A tyrosine perched on a helix stands out in this site on ApaG, a protein from Cytophagales, where the other residues lie in strands and loops. The binder is a 64-residue miniprotein that meets it with two helices and a C-terminal tail.

Target sequence: MNTTTTQGVTVTVTTNYLPDYSSPGQEHYVFAYKIDIRNNGEYTVKLLRRHWYIYDANGVTREVEGEGVVGQQPTLEPGDSHQYVSGCNLKSGLGKMRGTYQMERLVDGKEFTVDIPEFTLVVPYRLN

Starting binder: NNYTPEEMKVLEEIAKKILVYLNKELKKYEQKAEKTGKEKDKQRAKELFGMIMRTGIFLGFRLQ

This is the structural model for those sequences.
Amino acid sequence: MNTTTTQGVTVTVTTNYLPDYSSPGQEHYVFAYKIDIRNNGEYTVKLLRRHWYIYDANGVTREVEGEGVVGQQPTLEPGDSHQYVSGCNLKSGLGKMRGTYQMERLVDGKEFTVDIPEFTLVVPYRLN
Amino acid sequence: NNYTPEEMKVLEEIAKKILVYLNKELKKYEQKAEKTGKEKDKQRAKELFGMIMRTGIFLGFRLQ
Repeated sequence: MNTTTTQGVTVTVTTNYLPDYSSPGQEHYVFAYKIDIRNNGEYTVKLLRRHWYIYDANGVTREVEGEGVVGQQPTLEPGDSHQYVSGCNLKSGLGKMRGTYQMERLVDGKEFTVDIPEFTLVVPYRLN
Repeated sequence: NNYTPEEMKVLEEIAKKILVYLNKELKKYEQKAEKTGKEKDKQRAKELFGMIMRTGIFLGFRLQ
């Protein structure tokens, strides 16, 4: 579990390896992650976009960028949170993800960037 | 992938709506399972989680 706060917005990530959805012999490793986004600040904010960087130990970096998170652009009043589950695949059993959310402060339309804490994607048997 | 770019765009828009619904239902049944402790509620949450993951895999996790 990793957490980071940017301008009052707290992002917490937990992750799991999913052996039932993975095929190591075909270089396909699937991980789930759950994200909690909490507005601990004083202003109502709206999540506009996300930008992910995905690092695979095979040396490949991928990016995923677009509007919202899993089809939603949540608006968070002070004290509100939003949770969602998604996933990532790697060709190796080791990698990491990091990224950002683009947020909008509704009172004046000011946009700002919120950090997503970097987290490792690892199959349990590779921790040795 | 057996779909044209235009067909894939339509499928992605449909999947966004499905994923919104599935994430909402997953949260509901995770909370219900925590409150009740019943195996049927835990199993439903697991099924919803699986639907989310299979949808994501189909889309190559483009919506993550």

All structures here are computed, and every verdict on binding comes from a prediction of the interface, not a measurement. Each round makes swaps in the template, the best binder so far, and is compared with it.

## Round 1: position 27

What does K27→L do in the first helix, where the lysine hydrogen-bonds to the target's Q83?

Predicted binding is stronger, and this design becomes the template. Leucine rests against Q83 instead. An exposed hydrogen bond competes with water, so covering the glutamine's carbon stem may be worth more.

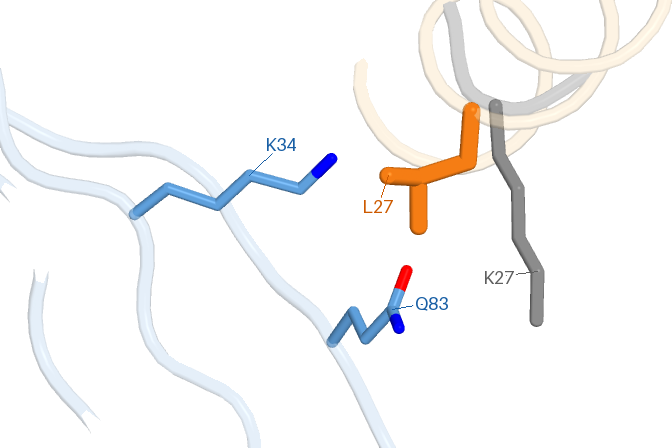
K27→L beside the target's K34 and Q83, with the old side chain gray, the new one orange and target residues blue. In every panel, a dashed line is a polar contact in that particular model; a bond that most other predictions lack is treated as absent in the text.

## Round 2: position 23

N23 touches the target's Y84 and hydrogen-bonds to its V85 backbone. How does N23→Q compare?

Predicted binding is about the same, so N23 stays. The longer amide keeps both interactions. Elsewhere, the binder gains contacts with the target's S86 and V70 but loses the one with Q83.

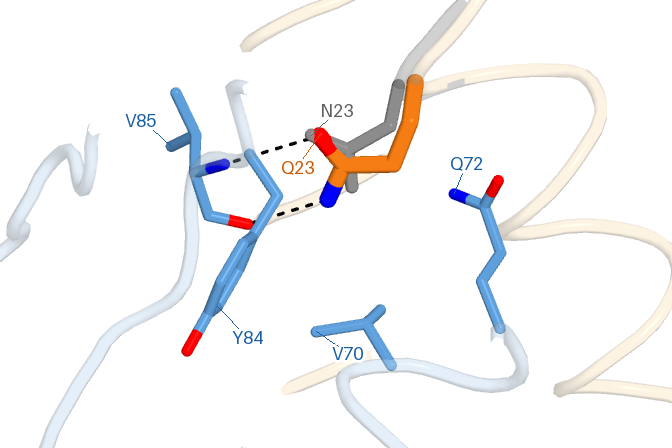
N23→Q with the target's V70, Q72, Y84 and V85.

## Round 3: position 63

In the template's tail, L63 only grazes the target's R50 and V70. What follows from L63→A?

The swap is predicted to impair binding greatly. Alanine contacts the target's W52 and makes a backbone hydrogen bond to R50, but the pose shifts, and the first helix loses contacts with target V70 and G71. Leucine may help hold the tail in position.

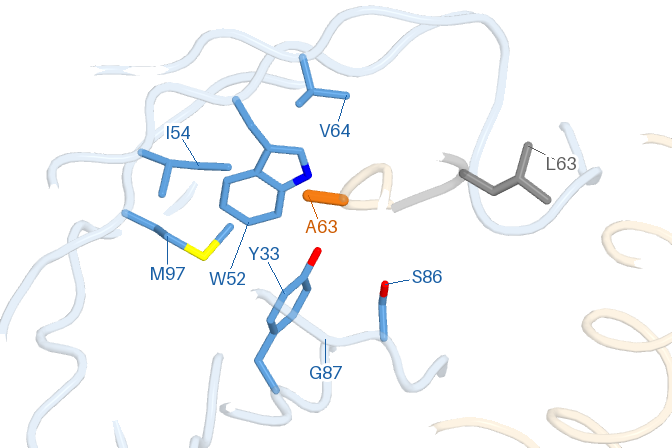
L63→A near the target's Y33, W52 and V64, with the old binder laid onto the new pose.

## Round 4: position 53

M53, in the second helix, lies against the target's L18, Y21 and A32. What about M53→L?

Predicted binding is weaker. Leucine keeps L18 and Y21 but misses A32, perhaps because a branched chain lacks methionine's reach.

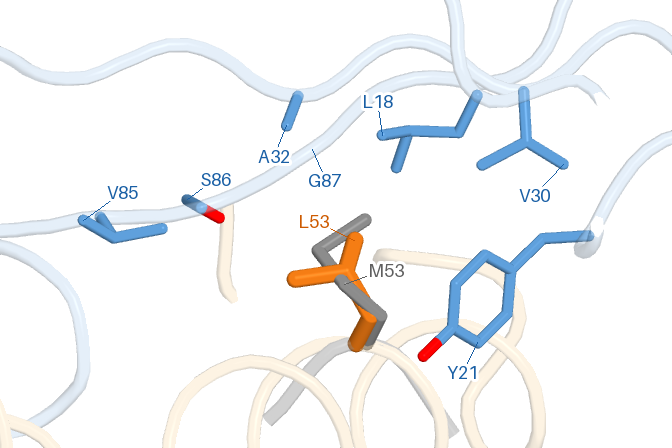
M53→L among the target's L18, Y21, V30 and A32.

## Round 5: positions 19 and 61

L19 touches the target's V70, while F61 in the tail covers its V30, G87, C88 and N89. How do L19→F and F61→L fare together?

Predicted binding is far weaker. F19 keeps V70 and adds the target's S86, but L61 finds no lasting contact and the pose moves. Losing the ring at 61 is a plausible cause, though the pair cannot separate the effects.

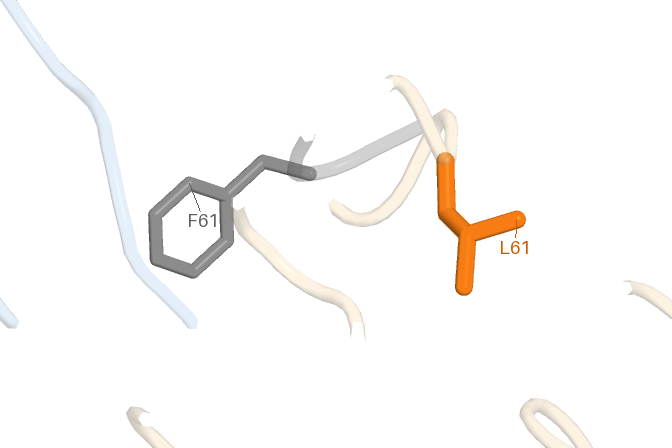
F61→L, with the old binder laid onto the new pose and no target residue near enough to draw.

## Round 6: position 61

What happens with F61→V alone, at that same patch around the target's G87?

This is predicted to impair binding severely. Valine makes no stable contact, and the tail loses backbone hydrogen bonds to the target's R50 and W52. Glycine leaves an open surface that suits a flat ring, so F61 probably anchors the tail.

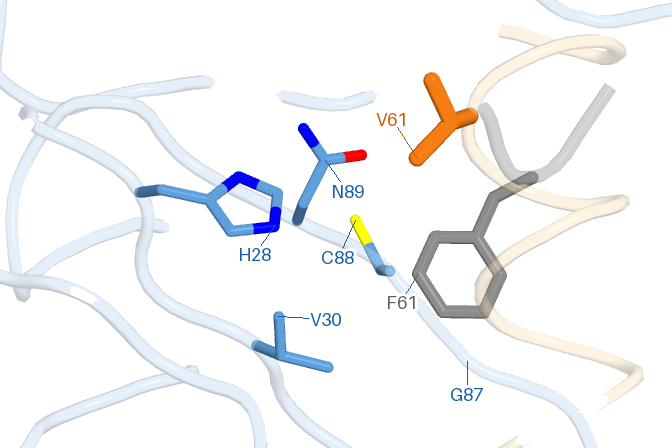
F61→V with the target's H28, V30, G87, C88 and N89.

## Round 7: positions 27 and 30

L27 leans on the target's Q83, and E30 forms a salt bridge with its K34. What comes of L27→V with E30→T?

The pair is predicted to impair binding. Valine still touches Q83, but the short, neutral threonine loses K34. The missing charge pair may be responsible, although valine could contribute.

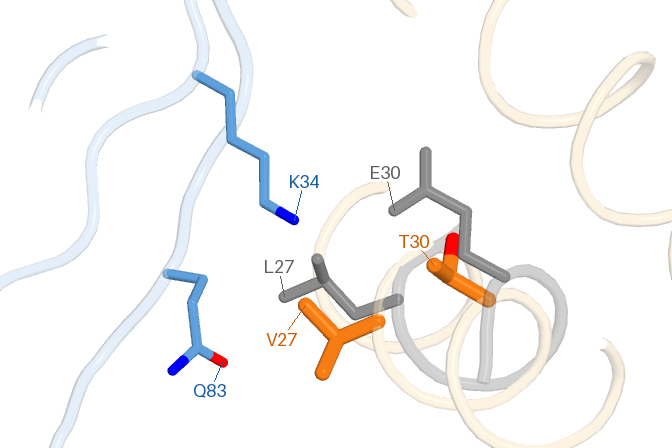
L27→V and E30→T facing the target's K34 and Q83.

## Round 8: position 27

How does L27→R change the leucine's meeting with the target's Q83?

Predicted binding weakens. Arginine hardly reaches Q83, and a new contact between binder I52 and target V85 does not compensate. Like lysine, it may be poorly placed so near the target's positive K34.

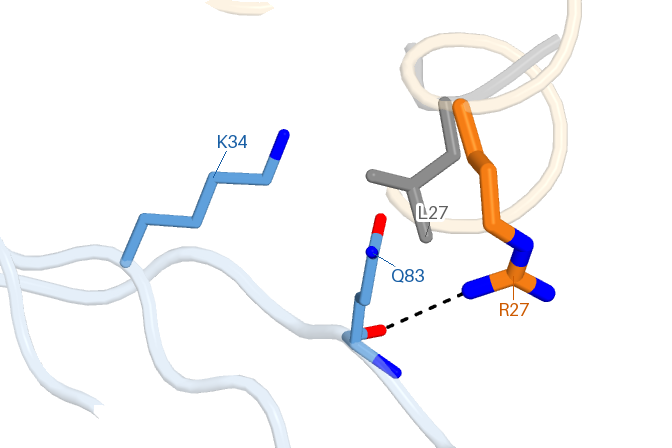
L27→R near the target's K34 and Q83.

## Round 9: position 24

K24, on the first helix, just brushes the target's Q72. Does K24→R matter?

Predicted binding is essentially unchanged, and K24 stays. Arginine keeps the charge and the same faint contact.

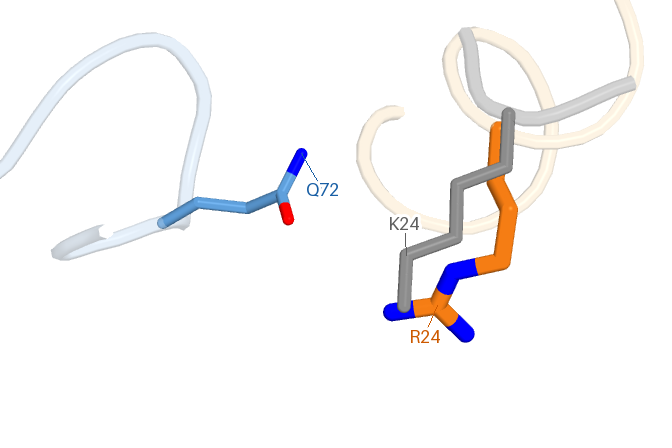
K24→R beside the target's Q72.

## Round 10: positions 23 and 61

N23 bonds to the target's V85 backbone, and F61 covers the patch around its G87. What do N23→P and F61→D do?

Predicted binding is much weaker, and the model cannot place the binder reliably. Proline disrupts helices, while aspartate brings charge to a largely nonpolar patch. Either could be enough.

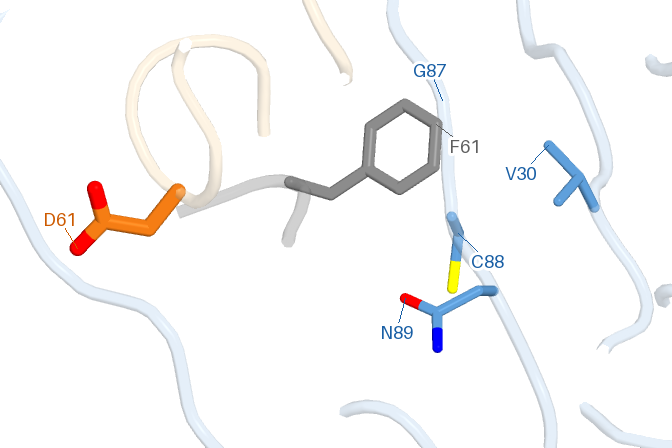
F61→D with the target's V30, G87, C88 and N89.

## Round 11: position 26

L26, in the first helix, sits against the target's V85. How does L26→M fare?

Predicted binding holds level, and the template keeps L26. Methionine touches the same valine, suggesting that either nonpolar chain serves.

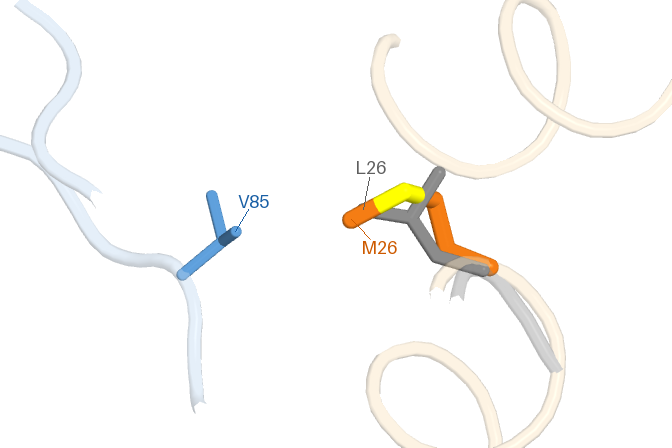
L26→M beside the target's V85.

## Round 12: position 24

What does K24→L make of the lysine's faint contact with the target's Q72?

It is predicted to impair binding. Leucine has no consistent partner on the target. So small a change in contacts explains little, though this edge position may prefer a long, charged chain.

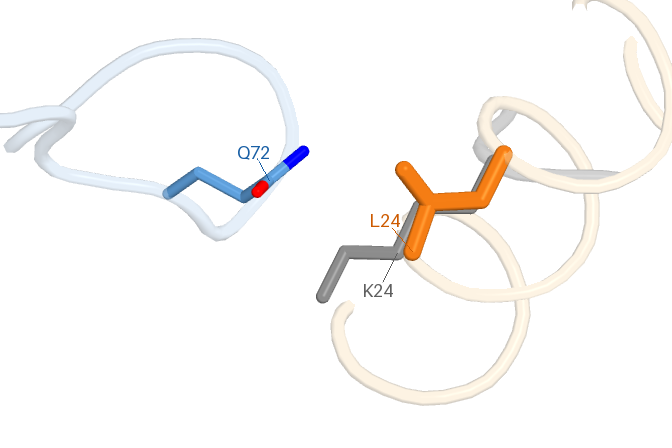
K24→L near the target's Q72.

## Round 13: position 64

The binder's last residue, Q64, touches the target's V64 and hydrogen-bonds through its backbone to target R50 and W52. What is the effect of Q64→A?

The swap is predicted to improve binding and joins the template. Alanine drops the V64 contact but keeps both hydrogen bonds. The backbone seems to do the work, and a small side chain may settle more easily.

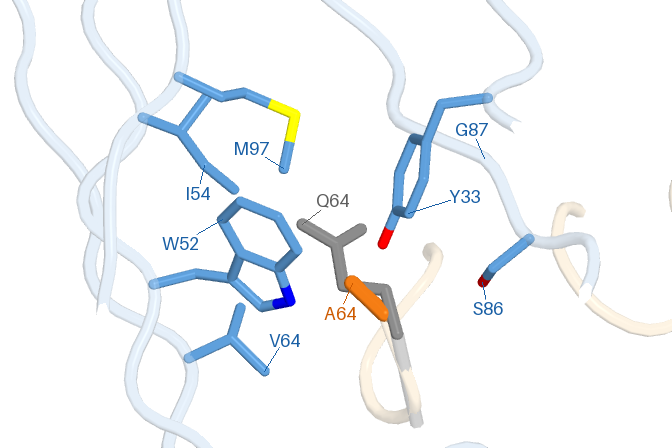
Q64→A among the target's Y33, W52, I54 and V64.

## Round 14: positions 19 and 64

L19 contacts the target's V70, and A64's backbone bonds to its R50 and W52. How do L19→T and A64→F turn out?

Predicted binding falls sharply. Threonine still touches V70, while phenylalanine meets the target's S86 and keeps the R50 bond but loses the one to W52. Crowding at the terminus or poorer nonpolar cover of V70 could be to blame.

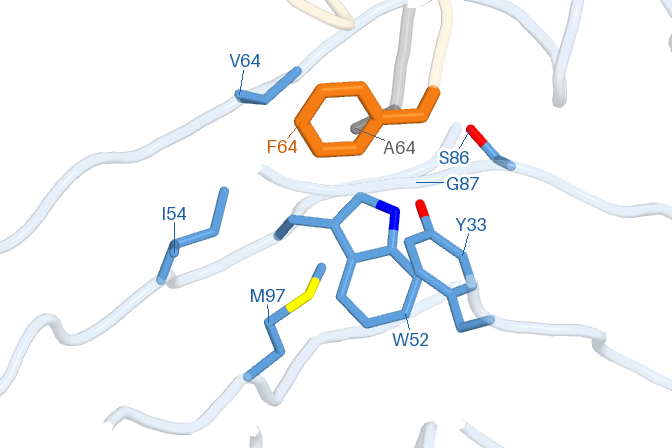
A64→F with the target's Y33, W52, V64 and S86.

## Round 15: positions 16 and 30

K16, in the first helix, lies on the target's G71, and E30 pairs with its K34. What about K16→L with E30→Q?

Together they give weaker predicted binding. Leucine adds a contact with the target's V70, while glutamine reduces the salt bridge to a hydrogen bond. As in round 7, the charge at 30 may matter, but it is never changed alone.

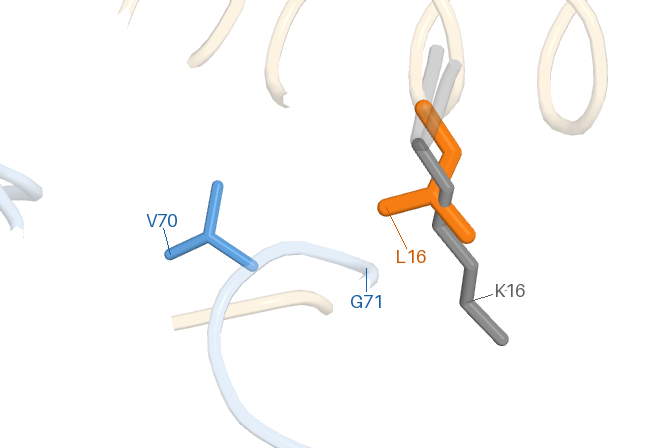
K16→L beside the target's V70 and G71.

## Round 16: positions 53 and 56

M53 touches the target's L18, Y21 and A32, while G56, a turn along the helix, has no regular contact. What do M53→I and G56→L bring?

Predicted binding is stronger, and both swaps enter the template. I53 misses A32, as leucine did, and binder I57 loses the target's V30, but L56 now reaches target S86. Replacing glycine may fill a gap and steady the helix, though neither swap is tested alone.

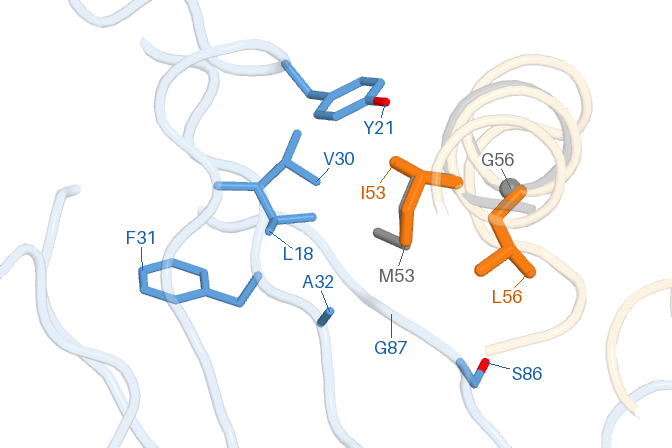
M53→I and G56→L among the target's L18, Y21, A32 and S86.

## Round 17: positions 27 and 64

In this template, L27 rests on the target's Q83, and A64 touches its V64 and bonds to R50 through the backbone. What happens with L27→K and A64→Q?

Restoring these starting residues is predicted to impair binding. Lysine hydrogen-bonds to Q83 again, and glutamine adds a backbone bond to the target's W52 and a contact with C88. This agrees with rounds 1 and 13: more polar contacts need not mean a better interface.

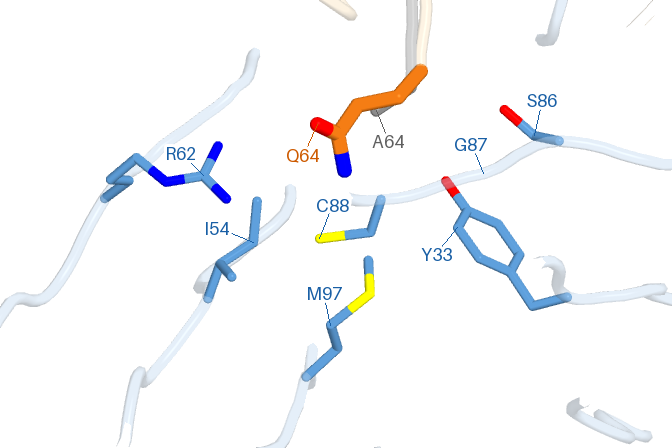
A64→Q near the target's Y33, I54, S86 and C88.

## What the target wants

The best design is that of round 16, carrying K27→L, M53→I, G56→L and Q64→A. Its interface is confidently modelled, and its predicted binding is far stronger than at the start.

Final binder: NNYTPEEMKVLEEIAKKILVYLNKELLKYEQKAEKTGKEKDKQRAKELFGMIIRTLIFLGFRLA

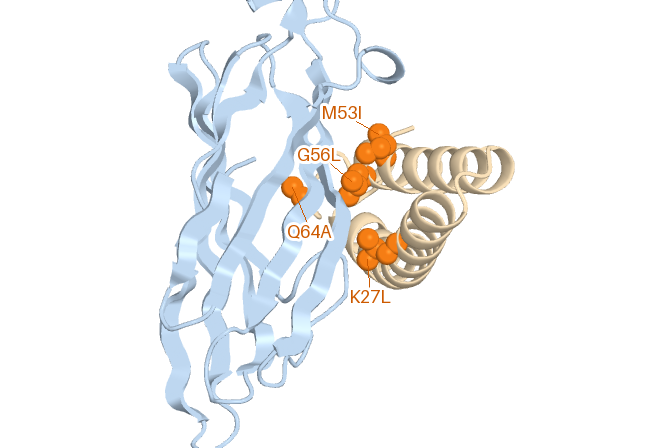
The final complex, with the target pale blue, the binder pale orange and the side chains that differ from the start as orange spheres.

In the binder's tail, the predictions favor phenylalanine at 61 over the target's V30 and G87 to N89, leucine at 63, and a small residue at 64, with the backbone free to bond to target R50.

In the second helix, they favor nonpolar side chains. F49, never varied, covers the target's L18, A32 and V85. I53 meets target L18 and Y21, best supported in combination with L56 against target S86.

In the first helix, the favored design has L19 on the target's V70, an amide at 23 for its V85 backbone, leucine or methionine at 26, leucine at 27 against its Q83, and probably a negative charge at 30 for its K34. Lysine or arginine suits position 24.

The predictions argue against shrinking binder residues 61 or 63, placing a positive charge at 27, or putting leucine alone at 24 or 53. Proline at 23, bulk at 64 and changes at 19 are also suspect, though the evidence comes only from paired swaps.